# Designing a minibinder against ribosomal protein S18-alanine N-acetyltransferase

A tryptophan on a strand near the N-terminus was the most distinctive residue of this site, a large aromatic ring with charged and small nonpolar residues nearby. It belonged to the target, ribosomal protein S18-alanine N-acetyltransferase from Acetobacteraceae. Every structure and every statement about binding here came from computational prediction, not measurement.

Target sequence: MRVWPVDAVGPEAARALSDLHEACFPSGEAWSAPNIRNLLAMPGCCAWVVATHDGLAGLVIARKALDEAEILTLCVAPDYRRRGVAQSLLKRMSESMKHAKVEKIFLEVRADNAAARTLYTSAGYSRCGFRANYYSDGSNAIVMCANLSDSL

Starting binder, 91 residues: MSPEEKTELLNNILEKYRDIVEEIVEKHPDDLEKAEEILEKEYEKTLKELEEKGQITLKGLSKSSPFYNYSELLIDVAKSMLRETREDALQ

In silico complex, binder last:
Amino acid sequence: MRVWPVDAVGPEAARALSDLHEACFPSGEAWSAPNIRNLLAMPGCCAWVVATHDGLAGLVIARKALDEAEILTLCVAPDYRRRGVAQSLLKRMSESMKHAKVEKIFLEVRADNAAARTLYTSAGYSRCGFRANYYSDGSNAIVMCANLSDSL
Amino acid sequence: MSPEEKTELLNNILEKYRDIVEEIVEKHPDDLEKAEEILEKEYEKTLKELEEKGQITLKGLSKSSPFYNYSELLIDVAKSMLRETREDALQ
């Protein structure tokens, strides 16, 4: 899958990102186009997309600070699932983070989200923490990490 | 054009911009504003070439066109590639 960077967006591009996010997350948890524009304008914030004729198939947004980065969201349009889109996004993001001297990437995932945990494990992430009652509904989170510097 | 062919056209346009971006950064490494101006002109030229091939219509772009909903995304991605390439070259 071909993956493209996005570091700042106009209103129409932000709507495309927001539309994808809305297709992937429950009402009330999806990010608005203005919020996505503001997020991408923040220092260290970066994103990558997979584009198709009728929309975005996938999006990853991450934020780097010093030698660490955090995945803020990863989503794949329902019609494009199980086609390697998420793996392509994570690979391209990891390559960029490694070039920028990031040593560790981390994320939080709901402990009961087996599909996401399997995806991140297959991408080389492992469990490195646990956060009890992390989400507003009282759900727990697993912290997953990938170390980028161990290949040197 | 089929959905797959439209997707391939879109991604081929972005690949063309990657090549153009590398050339622009090589020629204008210290002037981002000039580099972006040149990129925008190349974007307009690309759209005109596609219109001459009958792949899009620039006048009164239809909301069903693969480029109507993505015209600002295409240029935003191209500018993102420009900034990334420039930052890499300055390291």

The binder's first helix lay along target Arg2, Trp4 and Ala51 to His53. Its third helix reached the other residues around Trp4, including Asp7, Glu12, Ala13 and Leu56. Each variant was compared with the parent sequence, meaning the best design up to that point. Throughout, mutated residues belong to the binder, and the partners they touched belong to the target.

## K6R+E8R+N12D+L73W

Lys6 rested against target His53, Glu8 and Asn12 both bonded to Arg2, and Leu73 touched Ala13 and Leu56. When scored against the parent sequence, this variant's predicted binding was far worse. It could not be placed reliably on the target. Charge repulsion at position 8 or crowding at 73 might have been responsible, but neither was isolated.

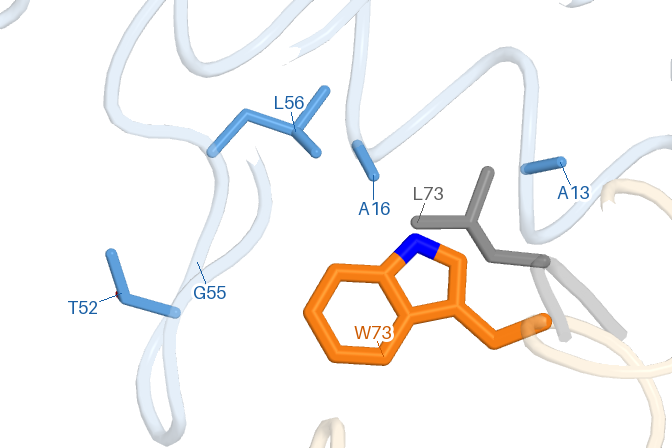
L73W overlaid on the earlier pose near target Ala13, Ala16 and Leu56, with the old side chain gray, the new one orange and target residues blue. Each close-up shows one of several predicted models, with close polar atoms joined by dashes; the discussion ignores those that don't recur across predictions.

## E72M

Glu72, in the third helix, lay against target Glu12. E72M left the design a stronger predicted binder and became the parent sequence. Methionine kept the contact, while binder Tyr68 and Asn69 also reached Glu12. Replacing one of two neighboring negative charges probably let this part of the helix settle against the target.

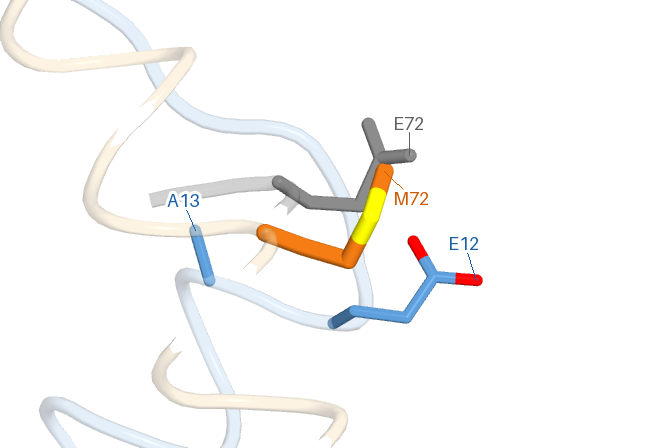
E72M beside target Glu12 and Ala13.

## N69Y

Asn69 touched target Glu12 and Arg15. The binder with N69Y was expected to bind less avidly than the parent sequence. Tyrosine met the same partners, but binder Asn11 and Tyr70 lost hydrogen bonds to the target backbone. The ring may have shifted the binder without finding new partners.

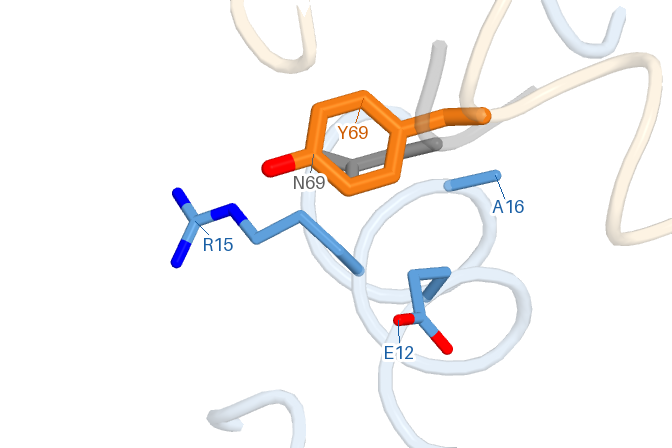
N69Y with target Glu12, Arg15 and Ala16.

## R83E

Arg83, late in the third helix, formed a salt bridge with target Asp7. The R83E variant was predicted to bind far less avidly. No dependable complex emerged, plausibly because the mutation turned an attractive charge pair into a repulsive one.

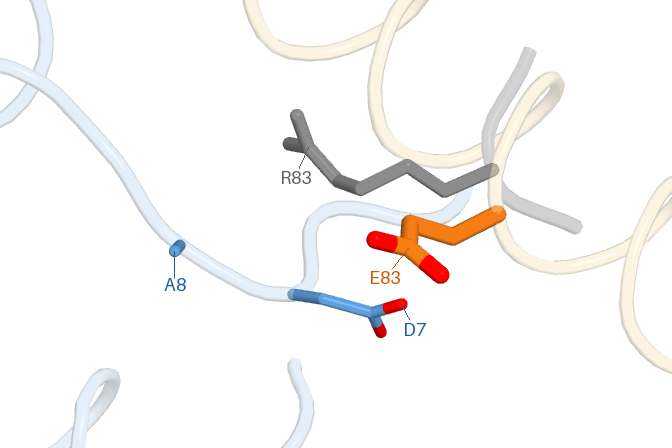
R83E near target Asp7 and Ala8.

## N69Q

Asn69, still against target Glu12 and Arg15, was lengthened by one methylene group. In the predictions, this seemed to hurt binding badly. Glutamine only grazed the target helix, and binder Leu10 lost Ala51 and Thr52. The pose apparently shifted, though the contacts did not explain why so small a change cost so much.

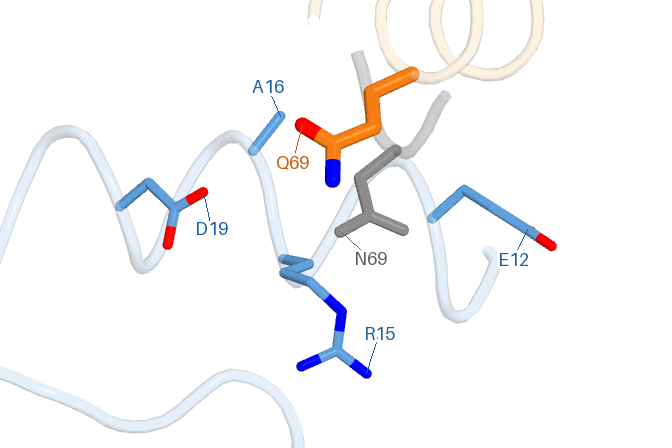
N69Q facing target Glu12, Arg15, Ala16 and Asp19.

## L10Y+N12Y+L74M+D76L

Leu10 lay against target Ala51 and Thr52, Asn12 bonded to Arg2, and Leu74 brushed Ala51. Asp76 touched Val9 and Ala13 and hydrogen-bonded to the Gly10 backbone. Together, the mutations sharply reduced predicted affinity, and the binder's position became uncertain. Leucine cannot make aspartate's side-chain hydrogen bond, which offered one possible cause among several.

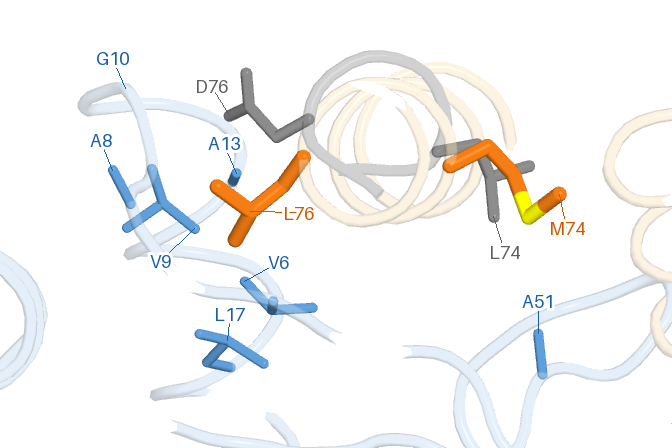
D76L and L74M overlaid on the earlier pose, with target Val9, Gly10, Ala13 and Ala51.

## L73A

Leu73 sat among target Val6, Ala13, Ala16, Leu17 and Leu56. Computed binding for L73A was judged far worse than for the parent sequence, with no trustworthy pose. A lone methyl group probably left this hydrophobic pocket unfilled.

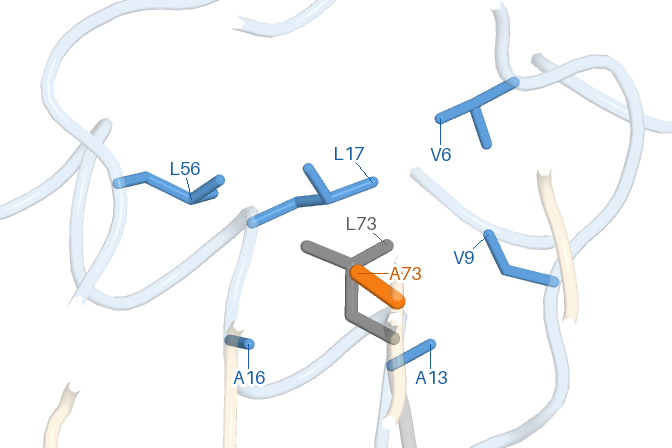
L73A overlaid on the earlier pose, among target Val6, Ala13, Ala16, Leu17 and Leu56.

## E8R+L14F+Y68R+V77I

Glu8 paired with target Arg2, Tyr68 touched Glu12, and Leu14 and Val77 both met Trp4. These mutations left a much weaker predicted binder. Phe14 and Ile77 added nonpolar contacts and Arg68 formed a salt bridge with Glu12, but Arg8 had no lasting partner, and binder Thr7, Asn11 and Asn12 lost hydrogen bonds. The losses along the first helix may have outweighed the gains.

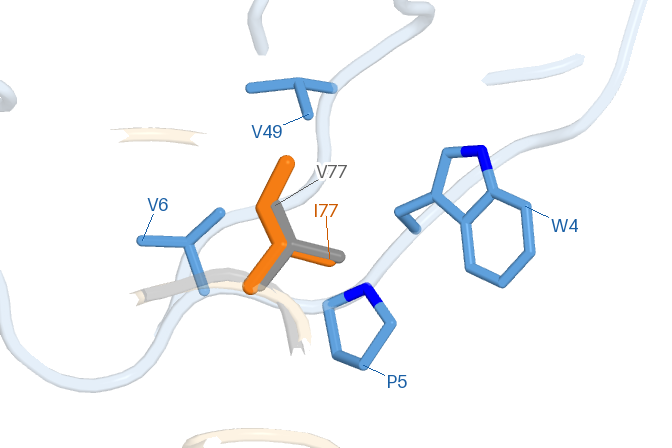
V77I with target Trp4, Val6 and Val49.

## N12S+Y70W+L74F+D76N

Asn12 bonded to target Arg2, Leu74 skimmed Ala51, and Asp76 bonded to the Gly10 backbone. Tyr70 lay along Asp54 to Leu56 and hydrogen-bonded to the backbone of Thr52 and Gly55. The variant was expected to bind much less avidly than the parent sequence. Ser12 and Phe74 made no consistent contact, Trp70 touched only Ala51, and Asn76 only Val9. The lost hydrogen bonds were a likely contributor.

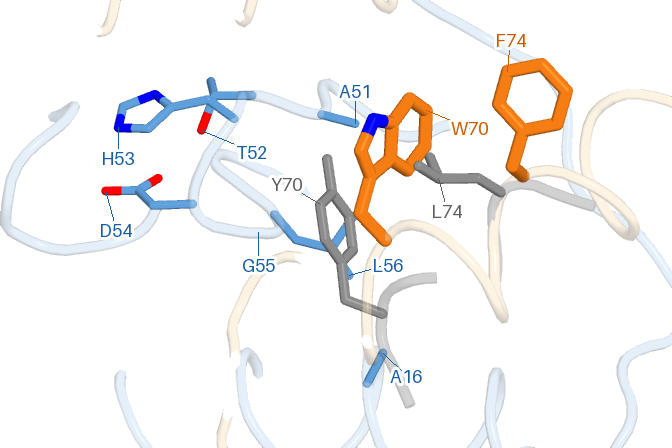
Y70W and L74F beside the target stretch from Ala51 to Leu56.

## Y70E

Here Tyr70, the binder's contact with the target turn from Thr52 to Leu56, was changed alone. Y70E was predicted to bind far less avidly, and its placement was unreliable. Glutamate lacked both the ring and the hydroxyl donor, and it may also have been repelled by target Asp54.

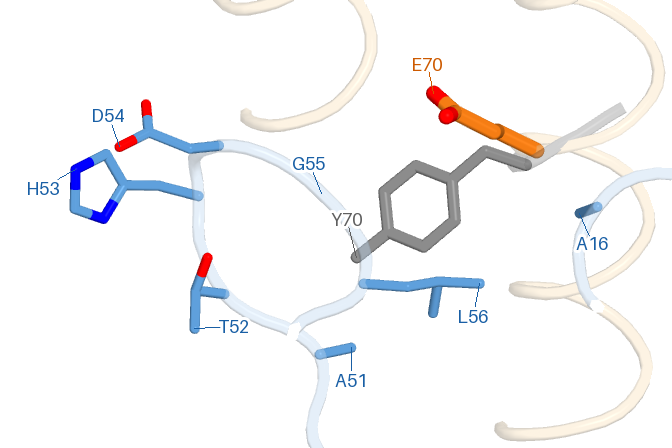
Y70E near target Thr52, Asp54, Gly55 and Leu56.

## P3L+N11F+M81Y+E84Y

Pro3 grazed target His53, while Asn11 touched Arg2 and hydrogen-bonded to Trp4 and the Ala51 backbone. Met81 covered Trp4 and Pro5, and Glu84 paired with Arg92. The combination seemed to hurt predicted binding. Leu3 had no stable contact, Phe11 met Ala51 and His53, Tyr81 kept methionine's partners, and Tyr84 touched Pro5. Aromatic contacts perhaps failed to repay the lost polar bonds.

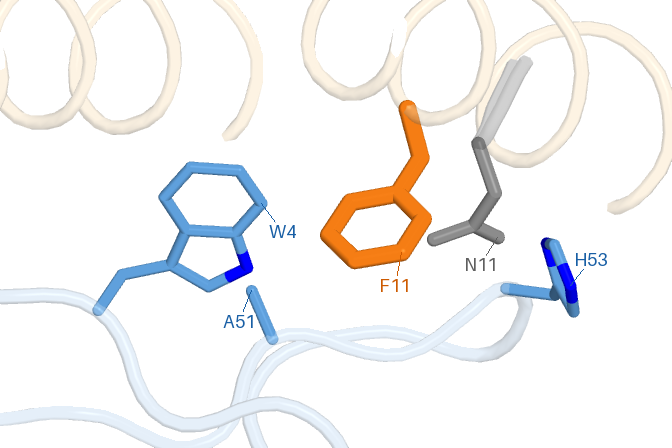
N11F with target Trp4, Ala51 and His53, the old binder overlaid on the new pose.

## L73I

Leu73, in its pocket beside target Ala13 and Leu56, was exchanged for its isomer. The substitution greatly reduced predicted affinity. Isoleucine kept Val6, Ala13 and Leu56 and reached Val49, but lost Ala16 and Leu17. Taken with L73A, this suggested that the pocket needed leucine's shape as well as its volume. Isoleucine branches nearer the backbone and is also less suited to helices.

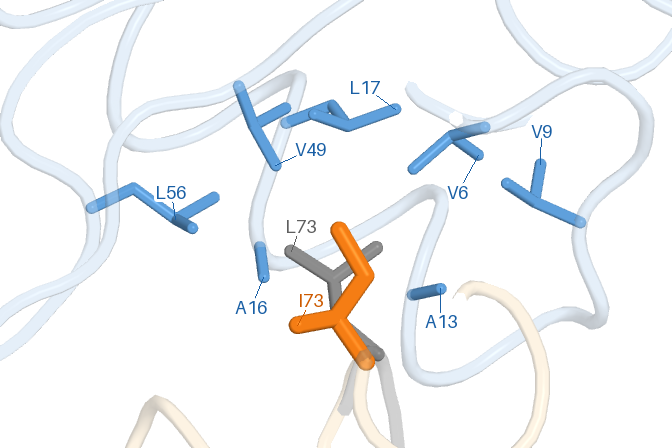
L73I among target Val6, Ala13, Ala16, Leu17, Val49 and Leu56.

## T7N+N12K+V77M+S80H

Thr7 hydrogen-bonded to target His53, Asn12 to Arg2, and Ser80 to Asp7, while Val77 touched Trp4. Predicted binding was judged far worse than that of the parent sequence, and no credible pose was found. Histidine may have been too large for serine's place, or lysine repelled by Arg2, but the causes could not be separated.

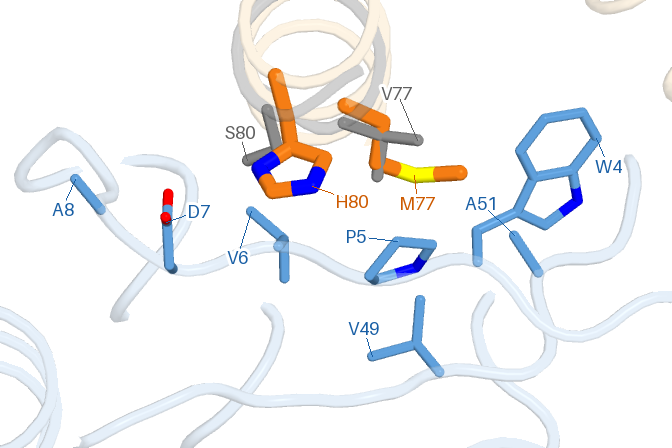
S80H and V77M beside target Trp4, Pro5, Val6 and Asp7.

## N12D+Q55F+N69Q+R86M

Asn12 hydrogen-bonded to target Arg2, and Asn69 touched Glu12 and Arg15. Gln55, in a binder loop, and Arg86, in the third helix, had no regular partners. The mutations yielded a far stronger predicted binder, which became the parent sequence.

Asp12 formed a salt bridge with target Arg2, as did binder Glu15. Phe55 settled against His53, Gln69 kept asparagine's partners, and Met86 remained uninvolved. Extra negative charge around the arginine and a ring against the histidine were plausible explanations, though neither was tested alone. N69Q had fared poorly by itself, so its effect either depended on context or was outweighed here.

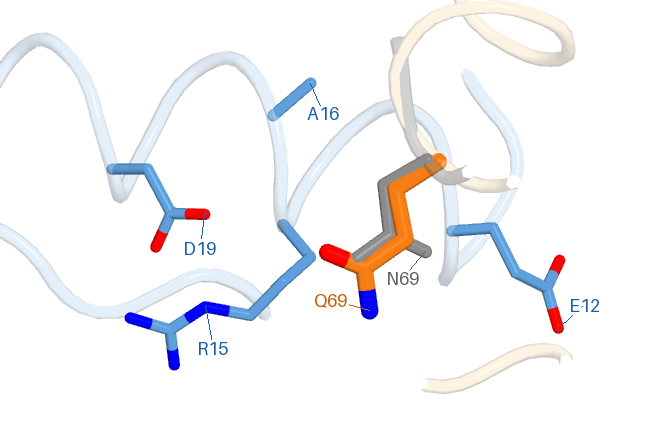
N69Q with target Glu12, Arg15, Ala16 and Asp19.

## F67K

Phe67, early in the third helix, made only slight contact with target Asp54. The binder with F67K was expected to bind about as avidly as the parent sequence, which was retained. Lysine merely brushed His53, so this position was probably too peripheral to matter much.

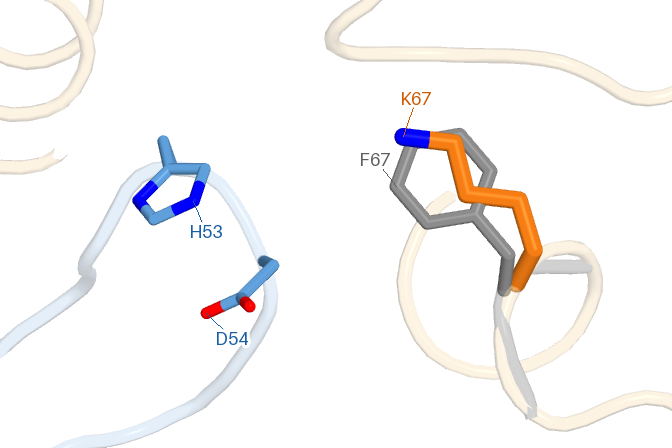
F67K near target His53 and Asp54.

## K6N+D12H+E15A+D76A

Lys6 touched target His53, Asp12 and Glu15 paired with Arg2, and Asp76 bonded to the Gly10 backbone. This variant was predicted to bind far less avidly. Asn6 and His12 lost steady contact, Ala15 kept only Trp4, and Ala76 scarcely reached the target. Even unchanged binder Glu8 released Arg2, suggesting that the collapse of this charge network contributed.

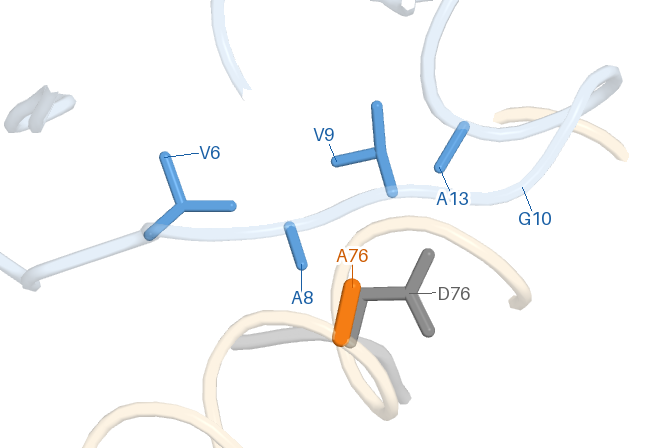
D76A near target Val6, Val9, Gly10 and Ala13.

## K41E

Lys41, in the second helix, had no consistent contact with the target. K41E seemed to hurt predicted binding severely. Glutamate made no contact either, although binder Leu10 lost Ala51 and Thr52. The contacts did not explain this result, and an effect on the binder's own fold was only a conjecture.

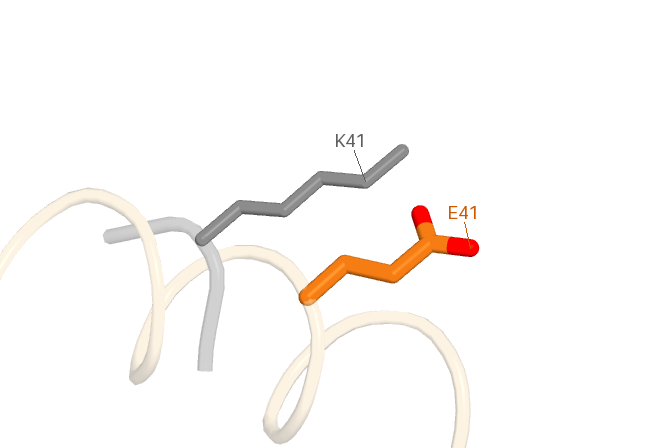
K41E, with the old binder overlaid on the new pose and no target residue close enough to draw.

## R18F+Y70T+L73M+D76V

Arg18 lay against target Trp4, Tyr70 held the turn around Gly55, Leu73 filled its pocket, and Asp76 bonded to the Gly10 backbone. The mutations reduced predicted affinity by a large margin and left the pose unresolved. This was consistent with the sensitivity of positions 70 and 73, although no one mutation could be blamed.

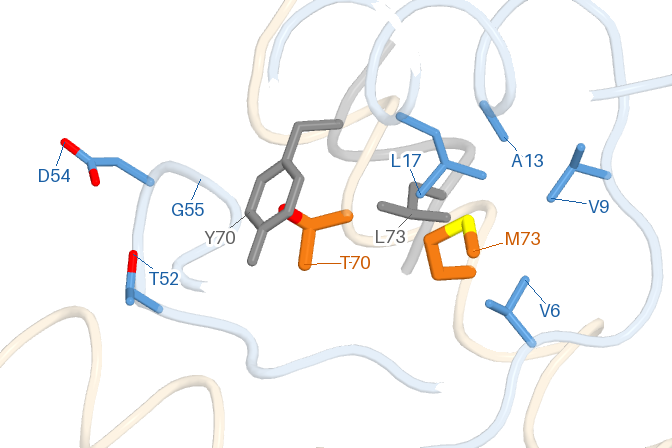
Y70T and L73M overlaid on the earlier pose, with target Val6, Ala13, Leu17, Asp54 and Gly55.

## The final design

The best design carried N12D+Q55F+N69Q+E72M+R86M. Its interface was modelled with confidence, and its predicted binding was far better than that of the starting binder.

Final sequence: MSPEEKTELLNDILEKYRDIVEEIVEKHPDDLEKAEEILEKEYEKTLKELEEKGFITLKGLSKSSPFYQYSMLLIDVAKSMLRETMEDALQ

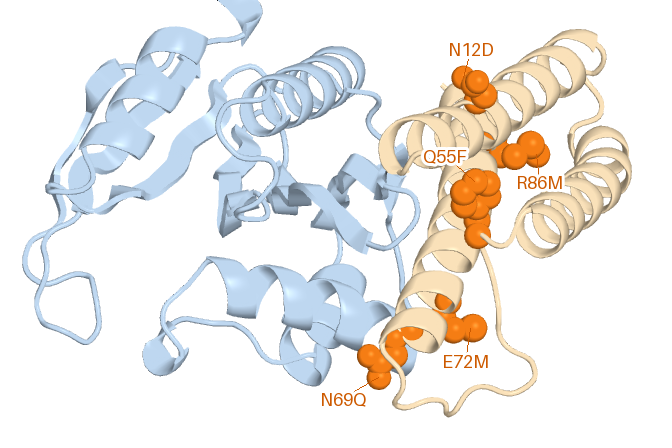
The final complex, with the target pale blue, the binder pale orange and side chains that differ from the start as orange spheres.

## What the predictions favored at this site

The clearest preferences came from single mutations in the binder's third helix. The predictions favored leucine at 73 for the hydrophobic pocket, tyrosine at 70 for the turn around target Gly55, and arginine at 83 opposite Asp7. Beside target Glu12, they preferred uncharged methionine to glutamate at 72.

Other preferences rested on combined mutations and were less certain. Target Arg2 appeared to suit acidic binder residues at 8, 12 and 15, and His53 a phenylalanine at 55. Target Trp4 was covered by binder Leu14, Val77 and Met81, with Glu15 and Arg18 alongside. Small polar side chains at binder positions 7, 11, 76 and 80 supplied hydrogen bonds to the target backbone.

The predictions argued against placing like charges together, shrinking or reshaping binder Leu73, and trading backbone hydrogen bonds for extra bulk. Binder position 67 tolerated lysine, but K41E showed that even a mutation away from the interface could carry a large predicted cost.